The target, a DUF4224 domain-containing protein from Comamonadaceae: MSDLTLSPDEIAAITGYRSSTRQLNQLHARGFVRAYIGPRGVVLERAHYEAVCRGEYDKRPERKAANLDFLRVGRSVA

The starting binder, a nanobody: QVQLQESGGGLVQAGGSLRLSCAASGTTSNIGLTGWYRQAPGKERELVASITSLGITHYADSVKGRFTISRDNAKNTVYLQMNSLKPEDTAVYYCAVDIENPDDPDRDDKYWGQGTQVTVSS

The predicted pose of the binder on its target:
Amino acid sequence: MSDLTLSPDEIAAITGYRSSTRQLNQLHARGFVRAYIGPRGVVLERAHYEAVCRGEYDKRPERKAANLDFLRVGRSVA
Amino acid sequence: QVQLQESGGGLVQAGGSLRLSCAASGTTSNIGLTGWYRQAPGKERELVASITSLGITHYADSVKGRFTISRDNAKNTVYLQMNSLKPEDTAVYYCAVDIENPDDPDRDDKYWGQGTQVTVSS
């Protein structure tokens, strides 16, 4: 196992933001529902990232980490 | 500028319940996330629960199933319902908000409340 969570640089690269709240909002909109902000910024587990990217994670809690995606994008999440 | 006022703390017996409130005032339109944190003596401050502007919640494992975070947007207030309280939950509880800077995508600001003491006796 390399790193359990993505580094700050990796999160900035995949989101295009350095702001934690913008990073988190984008991550949630893309289906990374386990992402959160801890005391030192956004936390995203590498295994979760990889599972969502491969389409293998479908434990969406309610709905709607992807709420705007549902309304706007309507992608293969459904 | 935003100001936060926590309330609802106090002394309660183990097994009891408390409801904390975090009322935000001032310029609140850019709040992207509100979180409850706690700090017990001699320990680092830790996240307890958070809720985003889109309603997405997160809980620390130690409180899952016992605590519920919720928001009343009309009142700019975030609540933490704490049930089945344990002596280990004793701490100063702080609310904090992360506010998006509309003019700078690389910046947001974090603002903290003053804290409210929660004491759970055995």
């Amino acid at each position: 196992m390399s790193d359990l969570t993505l580094s700050p640089d990796e999160i900035a690269a995949i989101t295009g933001y350095r702001s934690s709240t913008r990073q988190l909002n984008q991550l949630h909109a893309r289906g990374f529902v386990r992402a959160y902000i801890g005391p030192r910024g956004v936390v995203l587990e590498r295994a979760h990232y990889e599972a969502v990217c491969r389409g293998e994670y479908d434990k969406r809690p309610e709905r709607k980490a992807a709420n705007l995606d549902f309304l706007r994008v309507g992608r293969s999440v459904a | 500028q935003v100001q936060l006022q926590e309330s609802g703390g106090g002394l309660v017996q183990a097994g009891g319940s408390l409801r904390l409130s975090c009322a935000a005032s001032g310029t609140t339109s850019n709040i992207g996330l509100t979180g409850w944190y706690r700090q017990a003596p001699g320990k680092e401050r830790e996240l307890v629960a958070s809720i985003t502007s889109l309603g997405i919640t997160h809980y620390a494992d130690s409180v899952k199933g016992r605590f519920t975070i919720s928001r009343d947007n009309a009142k700019n207030t975030v609540y933490l319902q704490m049930n089945s309280l344990k002596p280990e939950d004793t701490a100063v509880y702080y609310c904090a908000v992360d506010i998006e800077n509309p003019d700078d995508p690389d910046r947001d600001d974090k603002y903290w409340g003053q804290g409210t003491q929660v004491t759970v006796s055995s």

The site spans two stretches of the target. One runs from loop residues G16 to S19 into a helix carrying S20, T21, R22 and L24. The other is the loop from R34 to G41, where arginines flank the largely nonpolar Y36, I37 and P39.

All structures and binding outcomes here are computed predictions, not measurements. Each round is compared with the best design so far, called the reference. Numbering is sequential along each chain and follows no antibody scheme.

## Round 1: G32→I

Q: The starting nanobody has no reliable pose, so its CDR1 residue G32 has no contacts to assign. Is G32→I a predicted downgrade?

A: No, an upgrade, and it becomes the reference. I32 rests against target T21, probably supplying a nonpolar surface that glycine lacks.

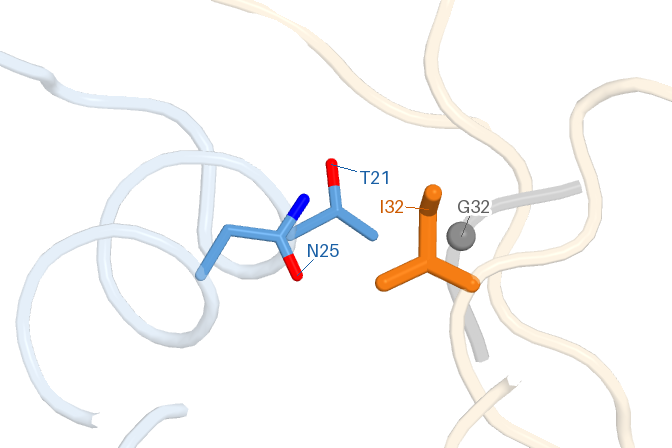
G32→I near target T21 and N25, with the old residue gray, the new one orange and the target's residues blue. Throughout, dashed lines are the polar contacts of just the one model drawn; some don't hold up in repeat predictions, and the text doesn't count them.

## Round 2: L33→D/H58→Q/E100→R

Q: Binder L33 lies against target I37, H58 meets target Y36, and E100 forms a salt bridge with target R22. Would L33→D/H58→Q/E100→R be expected to lose grip?

A: Yes, its predicted grip loosens sharply. No dependable pose remains. A charge beside nonpolar I37 and an arginine facing R22 are both plausible causes, but neither is tested alone.

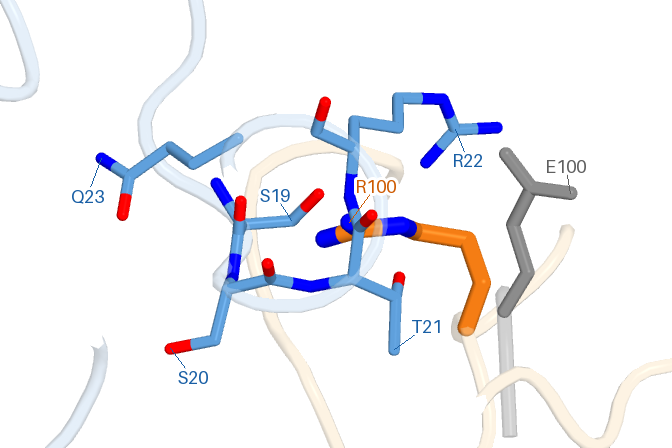
E100→R laid onto the earlier pose, beside target S19 through Q23.

## Round 3: I99→S/N101→Y/D106→G

Q: In CDR3, I99 grazes target T21, N101 brushes target R22, and D106 leans on target R18. Does I99→S/N101→Y/D106→G improve predicted binding?

A: No, it's a large step backward. The binder again has no convincing placement. Losing the aspartate or reshaping the loop might be responsible, though the three effects can't be separated.

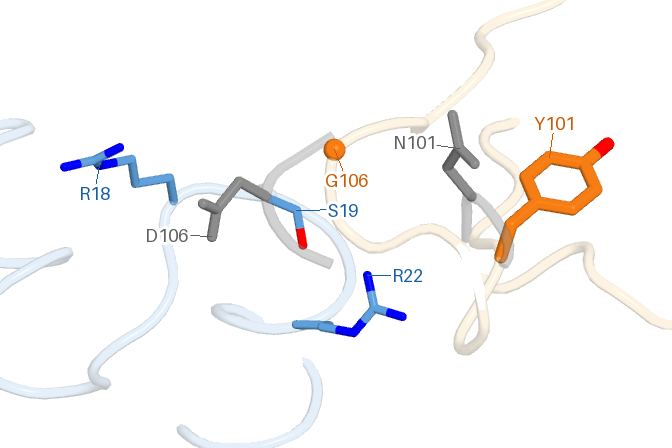
D106→G and N101→Y laid onto the earlier pose, with target R18, S19 and R22.

## Round 4: H58→F

Q: H58 in CDR2 sits against target Y36. Up, down or flat: how does H58→F affect computed binding?

A: Down, by a lot. The pose becomes uncertain, and the contacts don't explain why exchanging one ring for another costs so much.

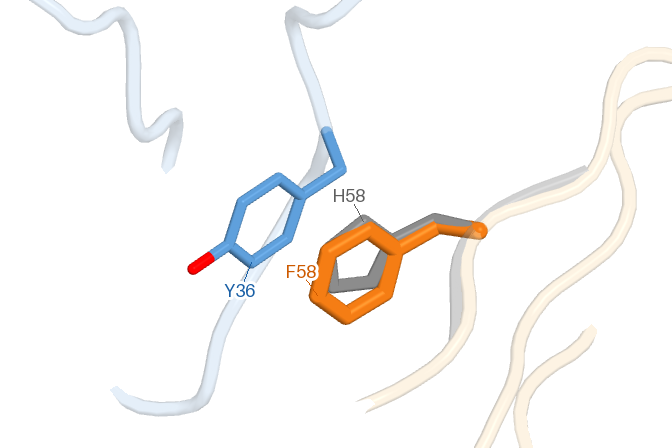
H58→F laid onto the earlier pose, next to target Y36.

## Round 5: D98→W/I99→E

Q: In CDR3, D98 contacts target I37, while I99 just reaches target T21. Is D98→W/I99→E predicted to bind worse?

A: No, better, and both replacements carry forward. W98 spans target S20 and I37, while E99 still only skims T21. The framework joins in, with binder Y37 hydrogen-bonding to the backbone of target I37 and meeting G38, and binder R45 settling against target P39. Tryptophan likely suits the nonpolar I37 better than aspartate, but the gain belongs to the pair.

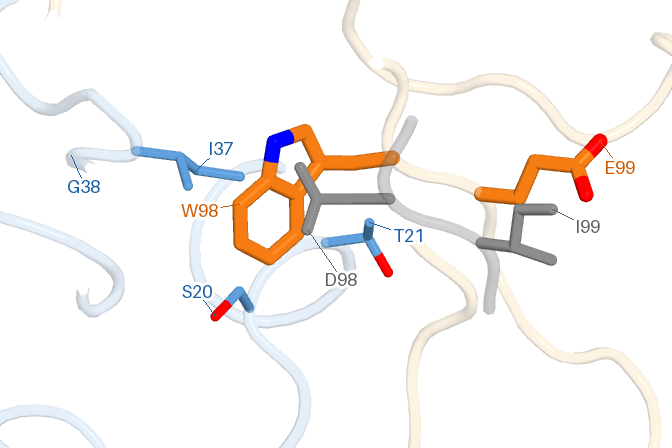
D98→W/I99→E with target S20, T21, I37 and G38.

## Round 6: I56→F/E100→D/D104→G

Q: I56 in CDR2 touches target H28. In CDR3, E100 now lies against target R22 without a salt bridge, and D104 grazes that arginine. Should I56→F/E100→D/D104→G count as a predicted downgrade?

A: No, an upgrade, and all three enter the reference. F56 keeps the H28 contact, D100 forms a salt bridge with R22, and the backbone of G104 hydrogen-bonds to it.

Binder D106 gains contact with target Y17 and hydrogen bonds to the backbone of R18 and S19. In exchange, binder P105 loses its backbone hydrogen bond to target S19, and binder D108 stops packing against S19 and S20. CDR3 seems to fit better around R22, though no single replacement can claim the credit.

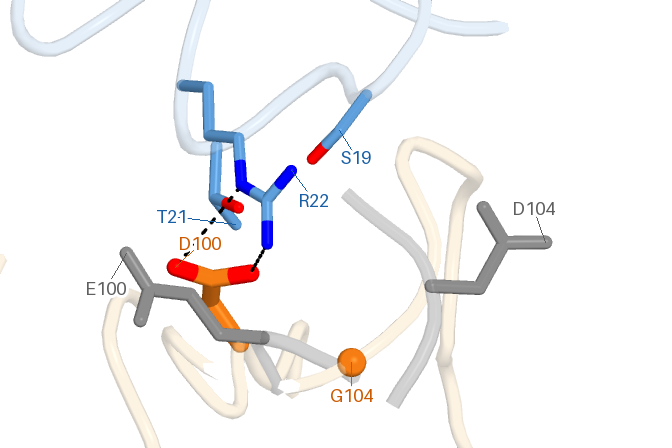
E100→D and D104→G with target S19, T21 and R22, the old binder laid onto the new pose.

## Round 7: I32→A

Q: Binder I32 rests on target T21. Would I32→A loosen the modelled grip?

A: No, the modelled grip tightens, and alanine stays. A32 still meets T21. Since isoleucine beats glycine and alanine beats isoleucine, a small side chain may provide the contact without needless bulk.

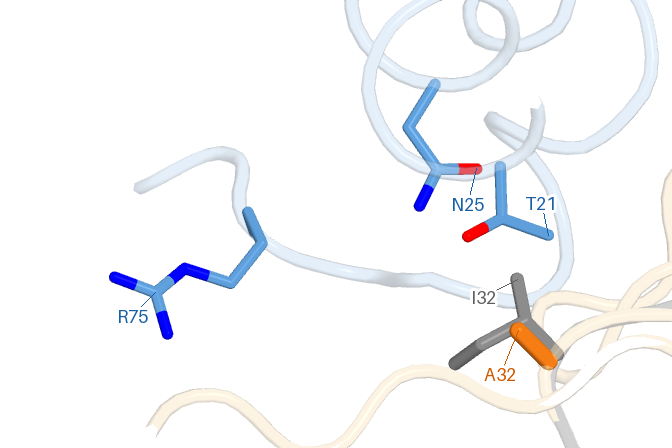
I32→A with target T21, N25 and R75.

## Round 8: K110→V

Q: K110 in CDR3 makes glancing contact with target P39. Is K110→V a predicted improvement?

A: Yes, and it becomes the reference. V110 has no consistent target contact, the pose shifts, and binder W98 loses a contact with target T21. These changes don't account for the gain.

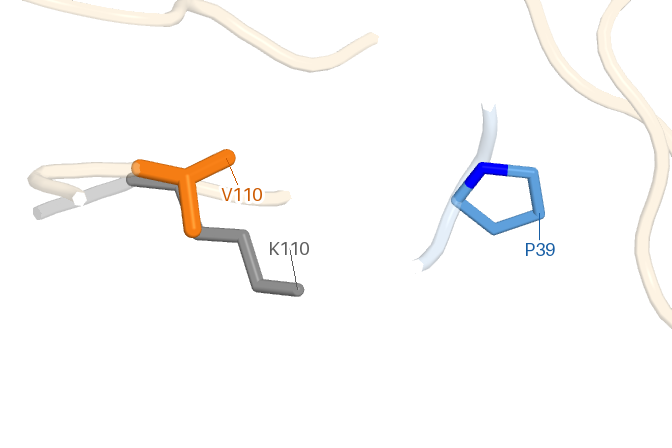
K110→V near target P39.

## Round 9: T57→I

Q: T57 in CDR2 has no regular partner on the target. Does T57→I send predicted binding up, down or leave it flat?

A: Flat, so the reference stands. The pose moves and I57 brushes the target's K64, apparently too lightly to matter.

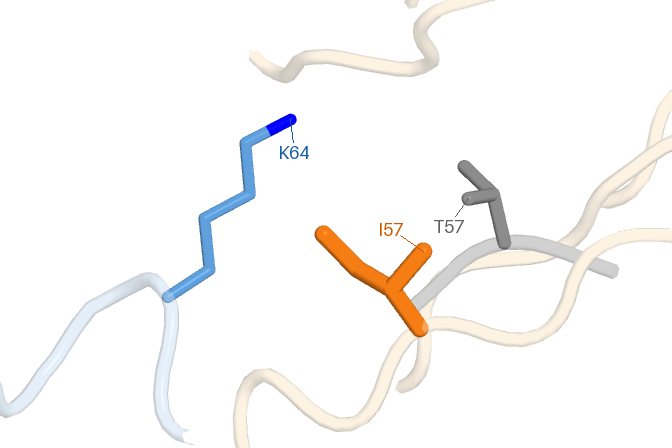
T57→I near target K64.

## Round 10: S53→R/H58→F/R107→V

Q: In CDR2, S53 makes no lasting target contact and H58 meets target Y36. In CDR3, R107 skims target S19. Is S53→R/H58→F/R107→V expected to bind worse?

A: No, about equally, and none is kept. In a shifted pose, R53 finds no stable partner, F58 contacts target R34 as well as Y36, and V107 still skims S19. The replacements could each be neutral, or could offset one another.

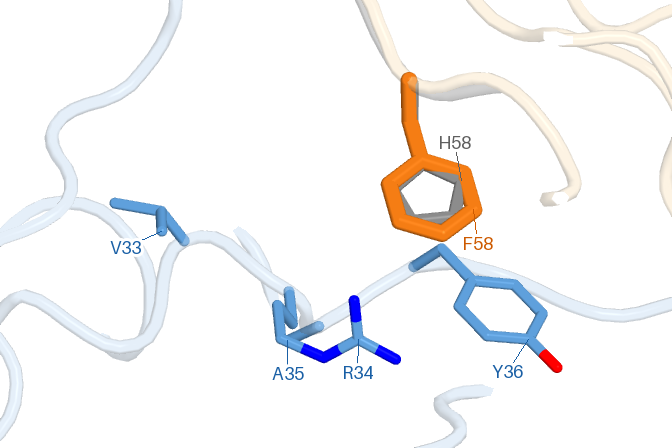
H58→F with target V33 through Y36, the old binder laid onto the new pose.

## Round 11: R107→V

Q: Binder R107 only just reaches target S19. Is R107→V alone a predicted downgrade?

A: No, essentially a lateral move, and R107 stays. The pose shifts, but valine makes the same faint contact, suggesting that the charge here contributes little.

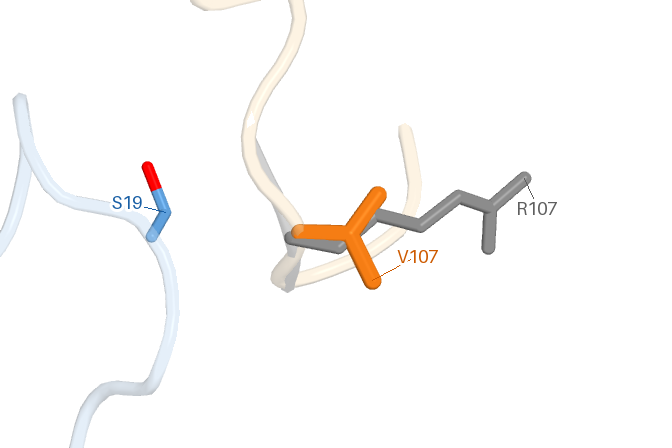
R107→V beside target S19.

## Round 12: H58→F/R107→V

Q: Binder H58 leans on target Y36, and R107 grazes target S19. Would H58→F/R107→V be expected to lose grip?

A: No, its predicted grip stays about the same, and the reference holds. The binder repositions, with F58 against target R34 and Y36 and V107 brushing S19. The arginine at binder position 53 thus seems to add little in round 10.

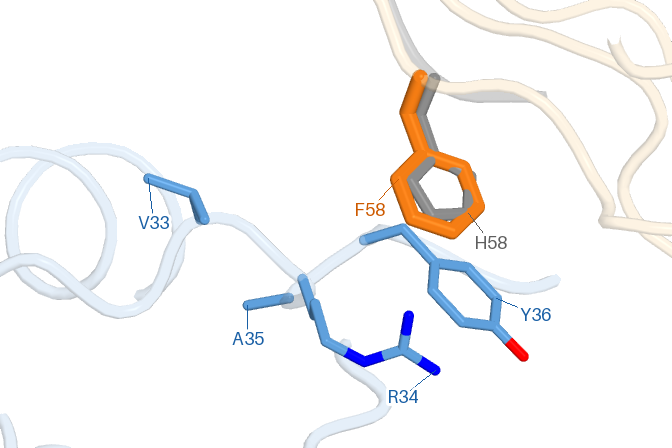
H58→F in the paired variant, with target V33 through Y36.

## Round 13: H58→F

Q: Binder H58 still sits against target Y36, but the reference has changed since round 4. Does H58→F alone now improve computed binding?

A: No, it's on par, so histidine remains. F58 touches target R34 and Y36, and binder W98 picks up target P39, without a net benefit. The contrast with round 4 suggests that the interface built since then can absorb a change the earlier one cannot.

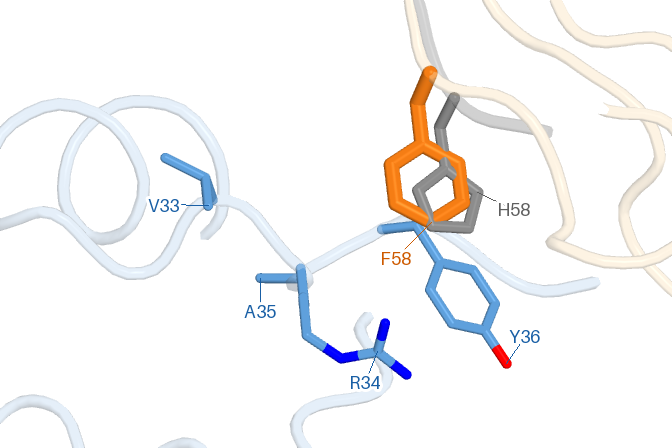
H58→F with target V33, R34, A35 and Y36.

## Round 14: H58→V

Q: Binder H58 presents a flat ring to target Y36. Which way does H58→V move predicted binding: up, down or neither?

A: Down, and valine is set aside. V58 still reaches Y36, in an altered pose. A short, branched side chain probably covers the tyrosine less well, although round 4 shows that having a ring is no guarantee.

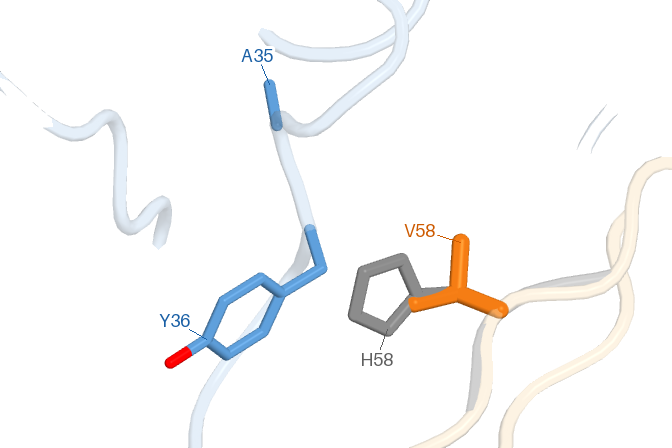
H58→V with target A35 and Y36, the old binder laid onto the new pose.

## Round 15: S29→D

Q: S29 in CDR1 has no persistent contact with the target. Is S29→D predicted to bind worse?

A: No, about equally, and serine stays. The pose shifts, but D29 finds no partner either, which may be why the added charge matters so little.

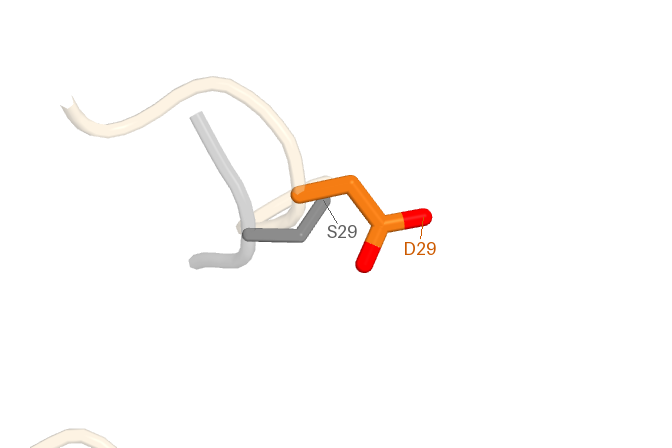
S29→D, with no target residue close enough to draw.

## Round 16: D106→T

Q: D106 in CDR3 lies against target Y17 and R18, hydrogen-bonds to the backbone of R18 and S19, and forms a salt bridge with R22. Is D106→T a predicted downgrade?

A: Yes, a large one, so aspartate stays. The pose moves, T106 merely grazes target R18, and binder N101 and G104 lose their backbone hydrogen bonds to target R22. New contacts from binder H58, W98 and D108 to target R34, P39 and S20, respectively, don't compensate. The carboxylate likely anchors this part of CDR3, which would also fit the loss with glycine in round 3.

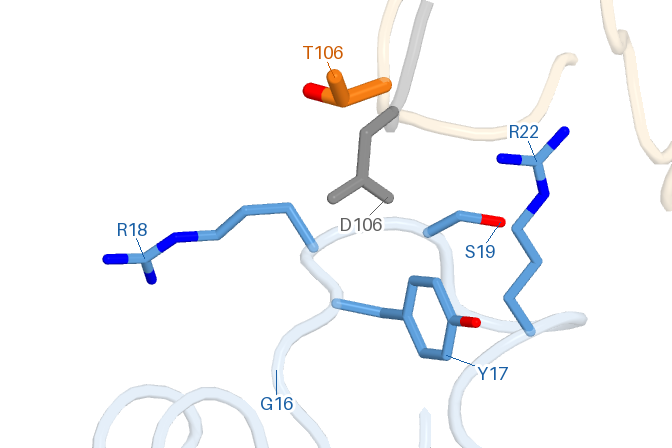
D106→T with target G16, Y17, R18, S19 and R22.

## What the predictions favor

The best design comes from round 8 and carries G32→A/I56→F/D98→W/I99→E/E100→D/D104→G/K110→V. It has a confidently modelled interface and is predicted to bind far better than the start.

Its sequence: QVQLQESGGGLVQAGGSLRLSCAASGTTSNIALTGWYRQAPGKERELVASITSLGFTHYADSVKGRFTISRDNAKNTVYLQMNSLKPEDTAVYYCAVWEDNPDGPDRDDVYWGQGTQVTVSS

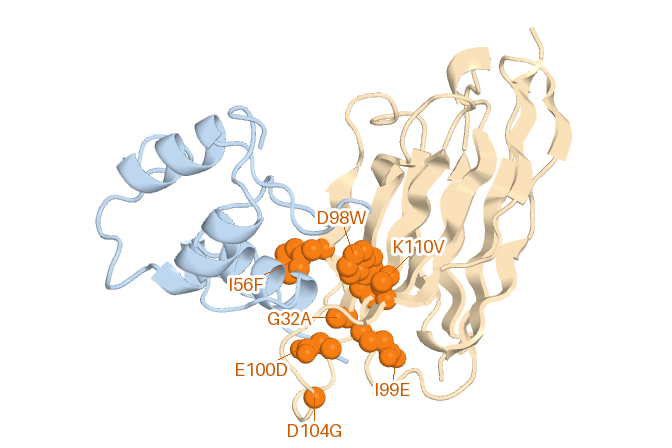
The whole final complex, with the target pale blue, the binder pale orange and side chains that differ from the start as orange spheres.

Around target Y17 to R22, the predictions favor an acidic CDR3 rich in hydrogen bonds. Binder D106 has the clearest support. It and D100 pair with target R22, which also bonds to the binder's backbone at N101 and G104, while binder D108 hydrogen-bonds to target S20. Against target T21, a small alanine at binder position 32 does best of those tried.

Along the target's Y36 to P39, they favor nonpolar and ring-shaped side chains. Binder L33 and W98 cover target I37, with W98 also reaching S20, and binder L47 and H58 meet target Y36. Framework residues Y37, R45 and W112 gather around target P39, with Y37 also bonding to the backbone of target I37. At the edge, binder E44 pairs with target R40, while binder K64 sits near target R34, a possible repulsion that remains untested.

The predictions argue against removing the carboxylate at binder position 106 or putting valine at 58. On weaker evidence from combined replacements, they also discourage a charge against target I37 or a positive residue facing target R22. The replacements tried at binder positions 29, 53, 57 and 107, which touch the target lightly if at all, leave predicted binding about where it is.